An arginine in a loop of the target, a bacterial aminomethyltransferase C-terminal domain-containing protein, faced acidic residues from both chains of the starting antibody Fv. All structures and effects described here were computed, with designs judged at their predicted interfaces, and none was measured.

Target sequence: MLRKIRDEGPSRKLAAFSMIGRGIPRHGYVISDGQNAIGEVSSGGPSPTLDMNIGMGYVPIEYSTLGSTIFIEIRGRPVEAKVTTLPFYTRRRNA

Starting Fv: VH: EVQLVESGGGLVKPGGSLKLSCTASGFTFSDYEMSWVRQTPEKRLEWVAFIIASGRFSYYPDTVKGRFTISRDNAENTLYLQMSSLKSEDTAIYYCARSNSYAMDYWGLGTTLTVSS VL: DIQMTQSPSSLSASLGGRVTITCKASQDIDGELAWYQHKPGKGPRLLIHYTNYLEPGIPSRFSGSGSGRDYSFSISNLEPEDVATYYCLQDDDGPSFGAGTKLELK

Predicted complex (target, then binder):
Amino acid sequence: MLRKIRDEGPSRKLAAFSMIGRGIPRHGYVISDGQNAIGEVSSGGPSPTLDMNIGMGYVPIEYSTLGSTIFIEIRGRPVEAKVTTLPFYTRRRNA
Amino acid sequence: EVQLVESGGGLVKPGGSLKLSCTASGFTFSDYEMSWVRQTPEKRLEWVAFIIASGRFSYYPDTVKGRFTISRDNAENTLYLQMSSLKSEDTAIYYCARSNSYAMDYWGLGTTLTVSS
Amino acid sequence: DIQMTQSPSSLSASLGGRVTITCKASQDIDGELAWYQHKPGKGPRLLIHYTNYLEPGIPSRFSGSGSGRDYSFSISNLEPEDVATYYCLQDDDGPSFGAGTKLELK
């Protein structure tokens, strides 16, 4: 417990996010604040039911506030994403 | 309903300047990335610029970099394209487009720029 | 930059028929390809994203397939409103479009 905090810097949390900009978050993509790397995508992909691209990744706790902006580095570009709650229910897409 | 209305097109001589506007309604403008895409007389579609939702970053192809500036006013729900050093190859219909996380899902009707001597 | 080679440049087909349009990317785009319909006097209309995800309100007679560099778009049971120009789009490091395919009815 204590060794985790020292070895990895600030405490980290698994954050869910939805993409604002165009792109699919994929495992291993860098998460940034627009300038500096802050984490890494653990999983992601299209959600036809939510009609958006979504993902999850570990970030320092200060970057995990619901509704806040993070960036996913997709092929050299920081692409905006918004931190969301973990999805426990997938809403059915109409039509 | 989502609406995007472009304006500001016209006839300009080579080397001239022109500013396009796009007024958005029917959605929360500040939540969306916005783009300018043009259709040339040869019916080719070419990306011209895009700007992220916050306005923090903007992107351009080499063909317009240094001559065109995309900007947005999130308080006025308006997207802009400032064009300078215009060339005849910039003649096109210019479309304003909204992007969701996977595609440009709504486009305006376009505004026409003609660059001619 | 990724180049998209779209073919054919034009098609003529009968009502109720089926057409297929192809796009080949200059590199692997991992399924990140969209299809647009464009009619004169209107803005382009998104039909399909991520290879085969049909947009809300688009009839199921429109379909897409493909992987890697090679992608296809098909319209079955052609109707008069399908007369348009169709474009593929990849949205990687700067969006790029195919040259377009003009569809006409016989």

Heavy- and light-chain residues carry the prefixes H: and L:, and target residues carry none. Numbering is sequential along each chain. The arginine, Arg22, formed salt bridges with H:Glu33 and L:Asp91. Each candidate was built on and compared with the baseline, the best design up to that point.

The first candidate combined H:Glu33→Arg, H:Phe50→Leu and H:Ser101→Leu, and its predicted effect was strongly negative. No reliable pose emerged. In the baseline, H:Phe50 lay against Arg77, while H:Ser101 in CDR-H3 touched Met19 and hydrogen-bonded to Gly23 and Asn53. Placing a positive charge opposite Arg22 and removing the serine hydroxyl were both plausible causes.

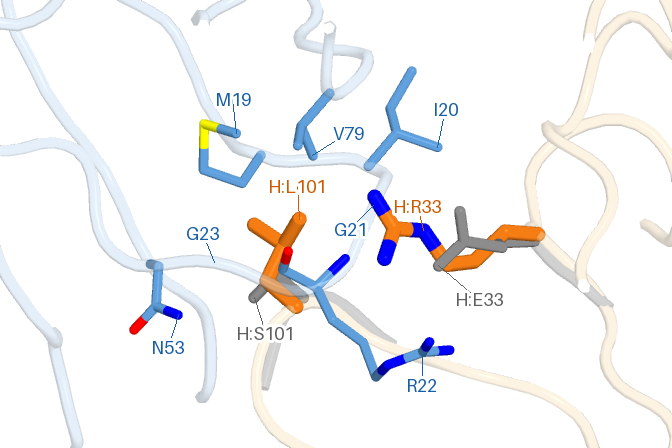
H:Ser101→Leu and H:Glu33→Arg overlaid on the baseline pose near Met19, Arg22 and Asn53, with old side chains gray, new ones orange and target residues blue. Each close-up shows one of several predicted models, with close polar atoms joined by dashes; the text follows the consensus of the predictions, so the two can differ.

With H:Ser101→Gly and H:Ala103→Val, predicted affinity decreased sharply, and the Fv could not be placed with confidence. Glycine lacked the hydroxyl that had bonded to the Asn53 backbone, and valine may have crowded a spot where alanine only grazed Arg22.

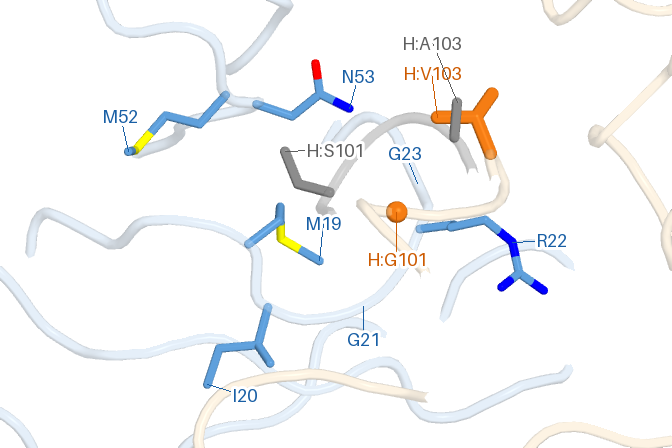
H:Ser101→Gly and H:Ala103→Val overlaid on the baseline pose near Arg22, Gly23 and Asn53.

H:Asp105→Asn, in CDR-H3, came out ahead in the prediction and entered the baseline. Neither side chain made lasting contact with the target, so the contacts did not explain the benefit of removing this charge.

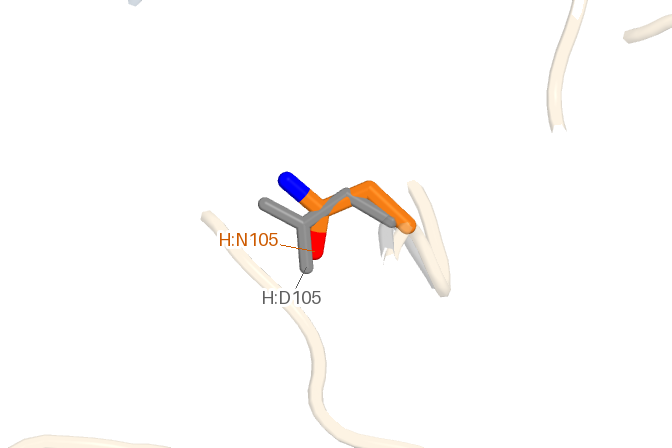
H:Asp105→Asn, with no target residue close enough to be drawn.

Predicted binding was reduced by H:Ile52→Leu together with L:Tyr53→Trp. Leucine kept the CDR-H2 contact with Glu80, and tryptophan in CDR-L2 covered Pro46 and Pro48 as tyrosine had. A close approach between the like charges of L:Glu55 and Asp51 also disappeared. None of this accounted for the setback.

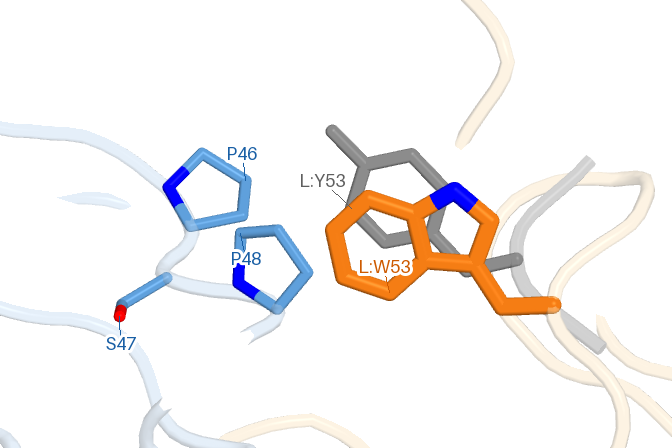
L:Tyr53→Trp beside Pro46, Ser47 and Pro48.

A candidate carrying H:Phe57→Tyr and L:Asp91→Tyr was much less likely to bind, by the model, and gave no dependable pose. H:Phe57 had rested on Gly34, Phe71 and Pro78, and tyrosine preserved its ring. The more drastic change was in CDR-L3, where a bulky neutral residue replaced a salt-bridge partner of Arg22.

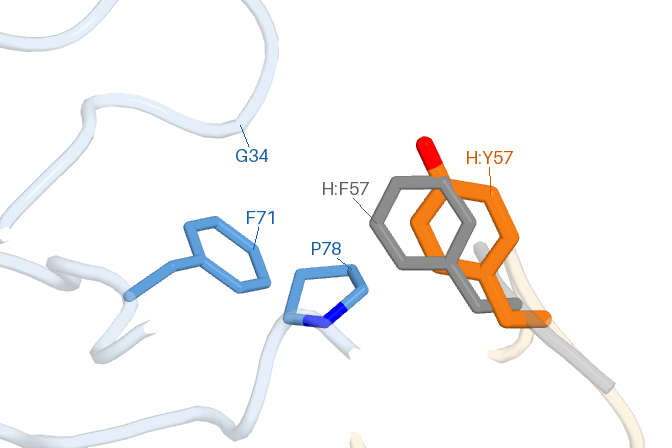
H:Phe57→Tyr near Gly34, Phe71 and Pro78.

H:Tyr59→Trp, H:Ser101→Trp and L:Asp91→Gln together came out far behind in the prediction, with the pose unresolved. They enlarged the ring next to Arg77, put a large group in place of the hydrogen-bonding serine and neutralized a charge facing Arg22. Any of these could have disrupted the fit.

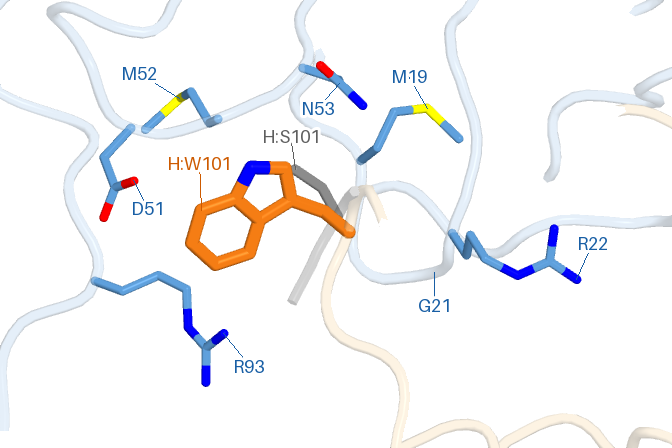
H:Ser101→Trp near Met19, Asp51, Met52 and Asn53.

For H:Asp31→Glu with H:Ser101→Gly, the predicted effect was strongly negative. Glutamate remained peripheral, brushing Lys82 as well as Ile20. Glycine kept a backbone hydrogen bond to Asn53 and gained one to Ile20, but the bond to Gly23, the hydroxyl bond to Asn53 and the Met19 contact were lost. The serine thus appeared to hold CDR-H3 in register with the target.

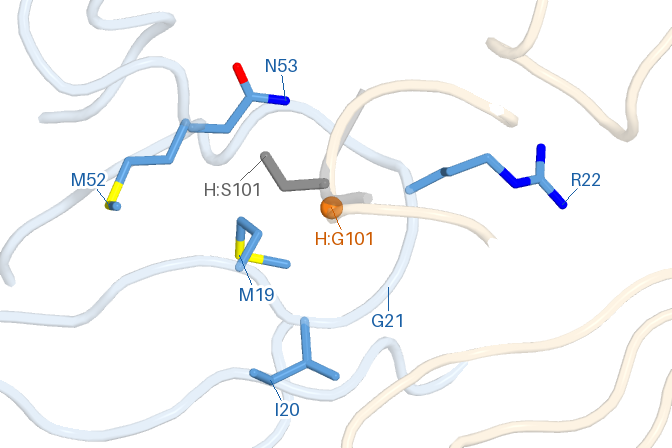
H:Ser101→Gly near Met19, Ile20 and Asn53.

Predicted affinity decreased with H:Phe57→Trp and L:Asp91→Glu. Tryptophan met the same residues as phenylalanine. Glutamate retained the salt bridge to Arg22 but lost the aspartate's close packing there and its backbone hydrogen bond to Arg75, suggesting that length mattered as well as charge.

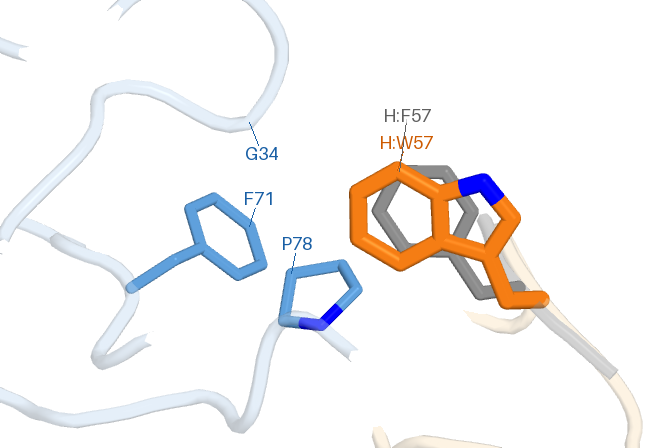
H:Phe57→Trp against Gly34, Phe71 and Pro78.

Pairing H:Arg56→Asp with H:Ser101→Gly greatly reduced predicted binding and left no trustworthy pose. H:Arg56 had touched Gly34 and donated a hydrogen bond to the Asp33 backbone, a role that aspartate was ill suited to fill. Since glycine at H:101 had accompanied large losses before, the cost of the charge reversal remained unknown.

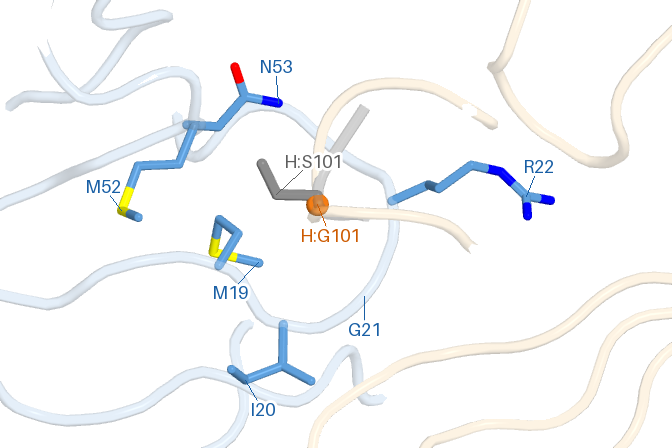
H:Ser101→Gly near Met19, Arg22 and Asn53.

L:Tyr53→Trp with L:Asp92→Tyr had a positive predicted effect, and both mutations were carried forward. The larger ring at L:53 reached Ser47 in addition to Pro46 and Pro48. L:Tyr92 gave up the salt bridge to Arg75 but kept the packing and backbone hydrogen bond, consistent with the ability of aromatic rings to lie against arginine. L:Asp93 also met Arg75, and L:Glu55 no longer approached Asp51. Because the same tryptophan had appeared in a losing pair, its own contribution was uncertain.

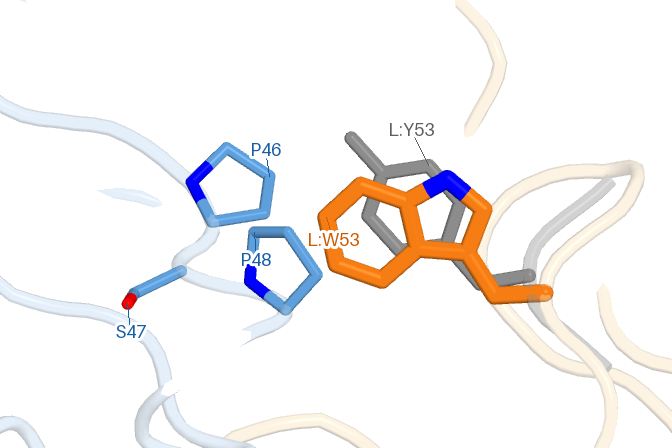
L:Tyr53→Trp alongside Pro46, Ser47 and Pro48.

After H:Ser35→Arg and L:Asp91→Trp, predicted affinity decreased steeply. Arginine at H:35, like serine, only skimmed Arg22, but brought a like charge near it. Tryptophan touched Arg22 without forming a salt bridge, H:Glu33 lost its bonds to that residue, and H:Phe50 left Arg77. New bonds to Arg22 from L:Tyr92 and L:Asp93 evidently did not compensate, and L:Glu55 again neared Asp51.

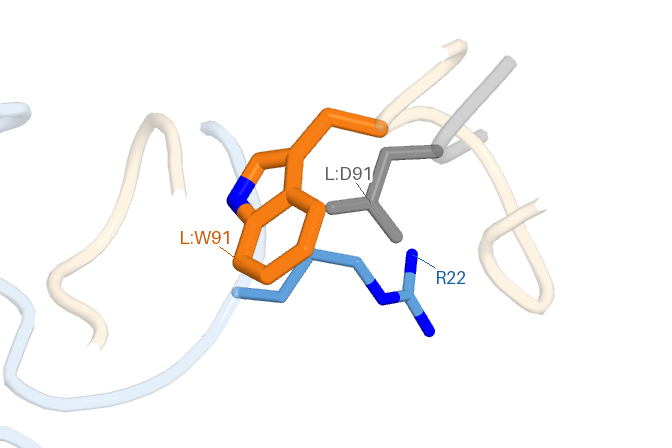
L:Asp91→Trp next to Arg22.

The combination of H:Ser101→His and H:Tyr102→Phe fell far behind in the prediction. Histidine reached Met52 and bonded to the Asp51 backbone, but lost the bond to Gly23 and the serine's side-chain bond to Asn53. Phenylalanine touched more of the Asp51–Asn53 strand but lacked the hydroxyl that had bonded to Asp51. Broader packing seemed a poor substitute for these hydrogen bonds.

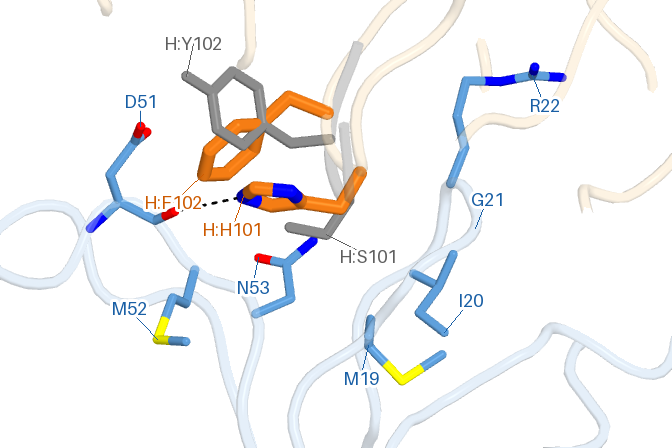
H:Ser101→His and H:Tyr102→Phe near Met19, Asp51, Met52 and Asn53.

H:Ser54→Arg, H:Asn100→Ser and L:Tyr50→Val made the Fv less likely to bind, by the model. Arginine traded the serine's side-chain hydrogen bond to Glu80 for packing there and a bond to Thr69, while H:100 stayed in faint contact with the Arg22 loop. Valine seemed too short to replace the tyrosine ring, missing Ile24 and hardly reaching Pro46. In addition, H:Glu33 lost its bond to the Arg22 backbone and L:Glu55 drew close to Asp51.

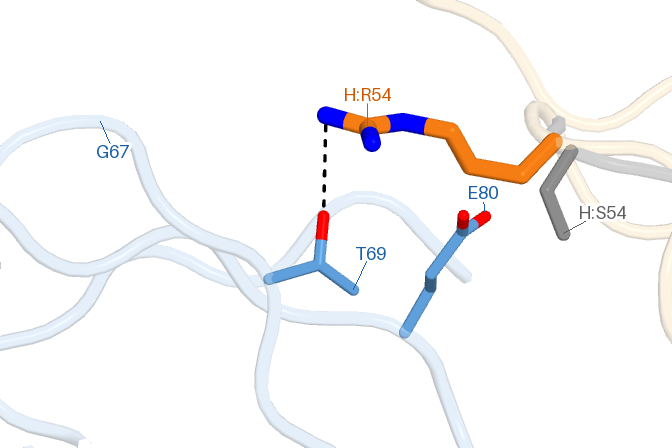
H:Ser54→Arg near Gly67, Thr69 and Glu80.

Predicted binding was essentially unchanged by L:Glu55→Gln, which was not retained. The glutamate was already clear of Asp51 in this baseline and glutamine made no persistent contact, so there was probably little repulsion to relieve.

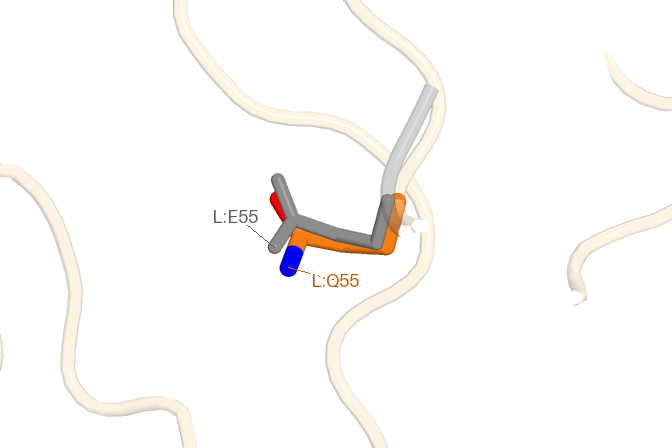
L:Glu55→Gln, with no target residue within drawing range.

H:Phe50→Met came out about level in the prediction, and the baseline stood. Methionine only brushed Arg22 and Arg77, and H:Glu33 lost its hydrogen bond to the Arg22 backbone. The contact between the phenyl ring and Arg77 therefore appeared dispensable.

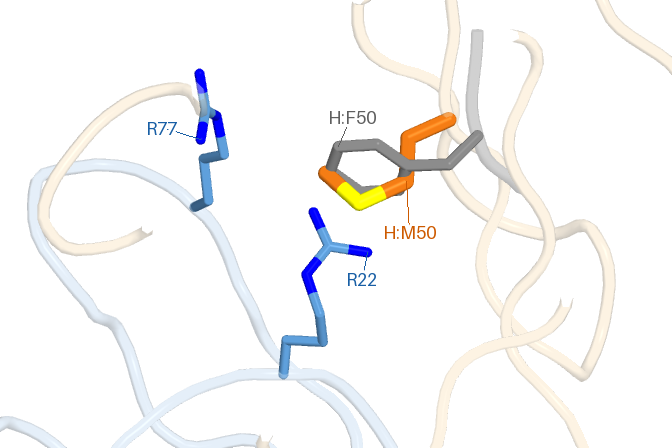
H:Phe50→Met near Arg22 and Arg77.

The predicted effect of H:Ile52→Val was roughly neutral, and it too was set aside. The shorter side chain kept Glu80 but lost Phe71. H:Arg56 picked up a contact with Phe71, possibly offsetting the loss.

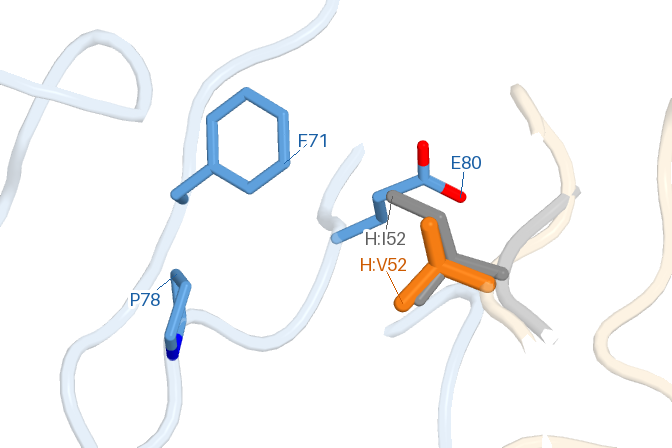
H:Ile52→Val near Phe71, Pro78 and Glu80.

With H:Phe50→Val, H:Ile52→Leu and L:Gly31→Lys, predicted binding was improved, and the baseline took up all three. Valine left Arg77 and lightly touched Arg22, leucine kept both Phe71 and Glu80, and lysine made no stable target contact. The gains lay elsewhere: H:Ser35 hydrogen-bonded to Arg22, H:Tyr59 bonded to the Pro78 backbone, and L:Asp30 settled against Arg26. The smaller residue at H:50 may have let its neighbors move closer, although no mutation was isolated.

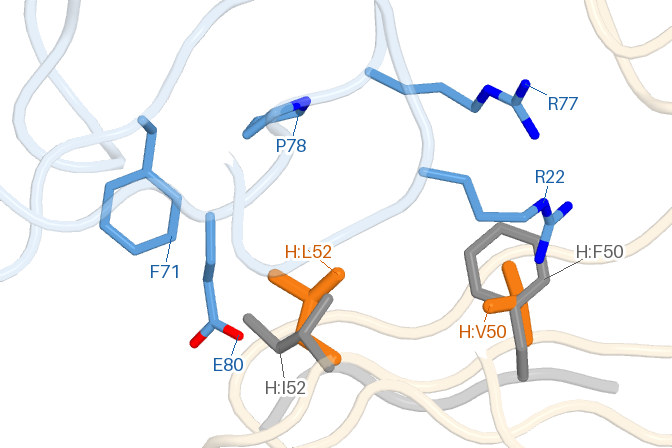
H:Ile52→Leu and H:Phe50→Val near Arg22, Phe71, Arg77 and Glu80.

This candidate was the best overall, with a confidently modelled interface and predicted binding far better than at the start. It carried H:Phe50→Val, H:Ile52→Leu, H:Asp105→Asn, L:Gly31→Lys, L:Tyr53→Trp and L:Asp92→Tyr.

Final Fv: VH: EVQLVESGGGLVKPGGSLKLSCTASGFTFSDYEMSWVRQTPEKRLEWVAVILASGRFSYYPDTVKGRFTISRDNAENTLYLQMSSLKSEDTAIYYCARSNSYAMNYWGLGTTLTVSS VL: DIQMTQSPSSLSASLGGRVTITCKASQDIDKELAWYQHKPGKGPRLLIHYTNWLEPGIPSRFSGSGSGRDYSFSISNLEPEDVATYYCLQDYDGPSFGAGTKLELK

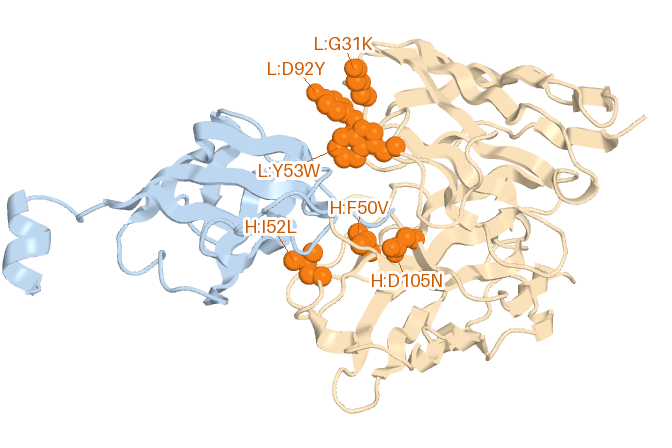
The final complex, with the target pale blue, the Fv pale orange and side chains that differ from the start shown as orange spheres.

Overall, the predictions favored an acidic, polar surround for Arg22, built from H:Glu33 and L:Asp91 with hydrogen bonds from H:Ser35 and H:Ser99. They also favored a small hydroxyl side chain at H:101, which bonded to Asn53 while its backbone paired with Gly23. Every candidate that replaced H:Ser101 or removed the charge at L:91 fell far behind, although each carried other mutations.

Around this core, the preferred design used hydroxyls at H:Tyr102 for Asp51 and H:Ser54 for Glu80, and the acids L:Asp30 and L:Glu32 for Arg26. Aromatic rings covered the less polar surfaces: H:Phe57 and H:Tyr59 along the Phe71 and Pro78 patch, and L:Tyr50 and L:Trp53 over Ile24 and Pro46–Pro48. Arg75 accepted a tyrosine at L:92 in place of a salt bridge, H:50 and H:52 tolerated aliphatic side chains, and asparagine was favored over aspartate at H:105. The predictions argued against placing positive charge near Arg22, enlarging or neutralizing L:Asp91, and putting either glycine or a bulky residue at H:101.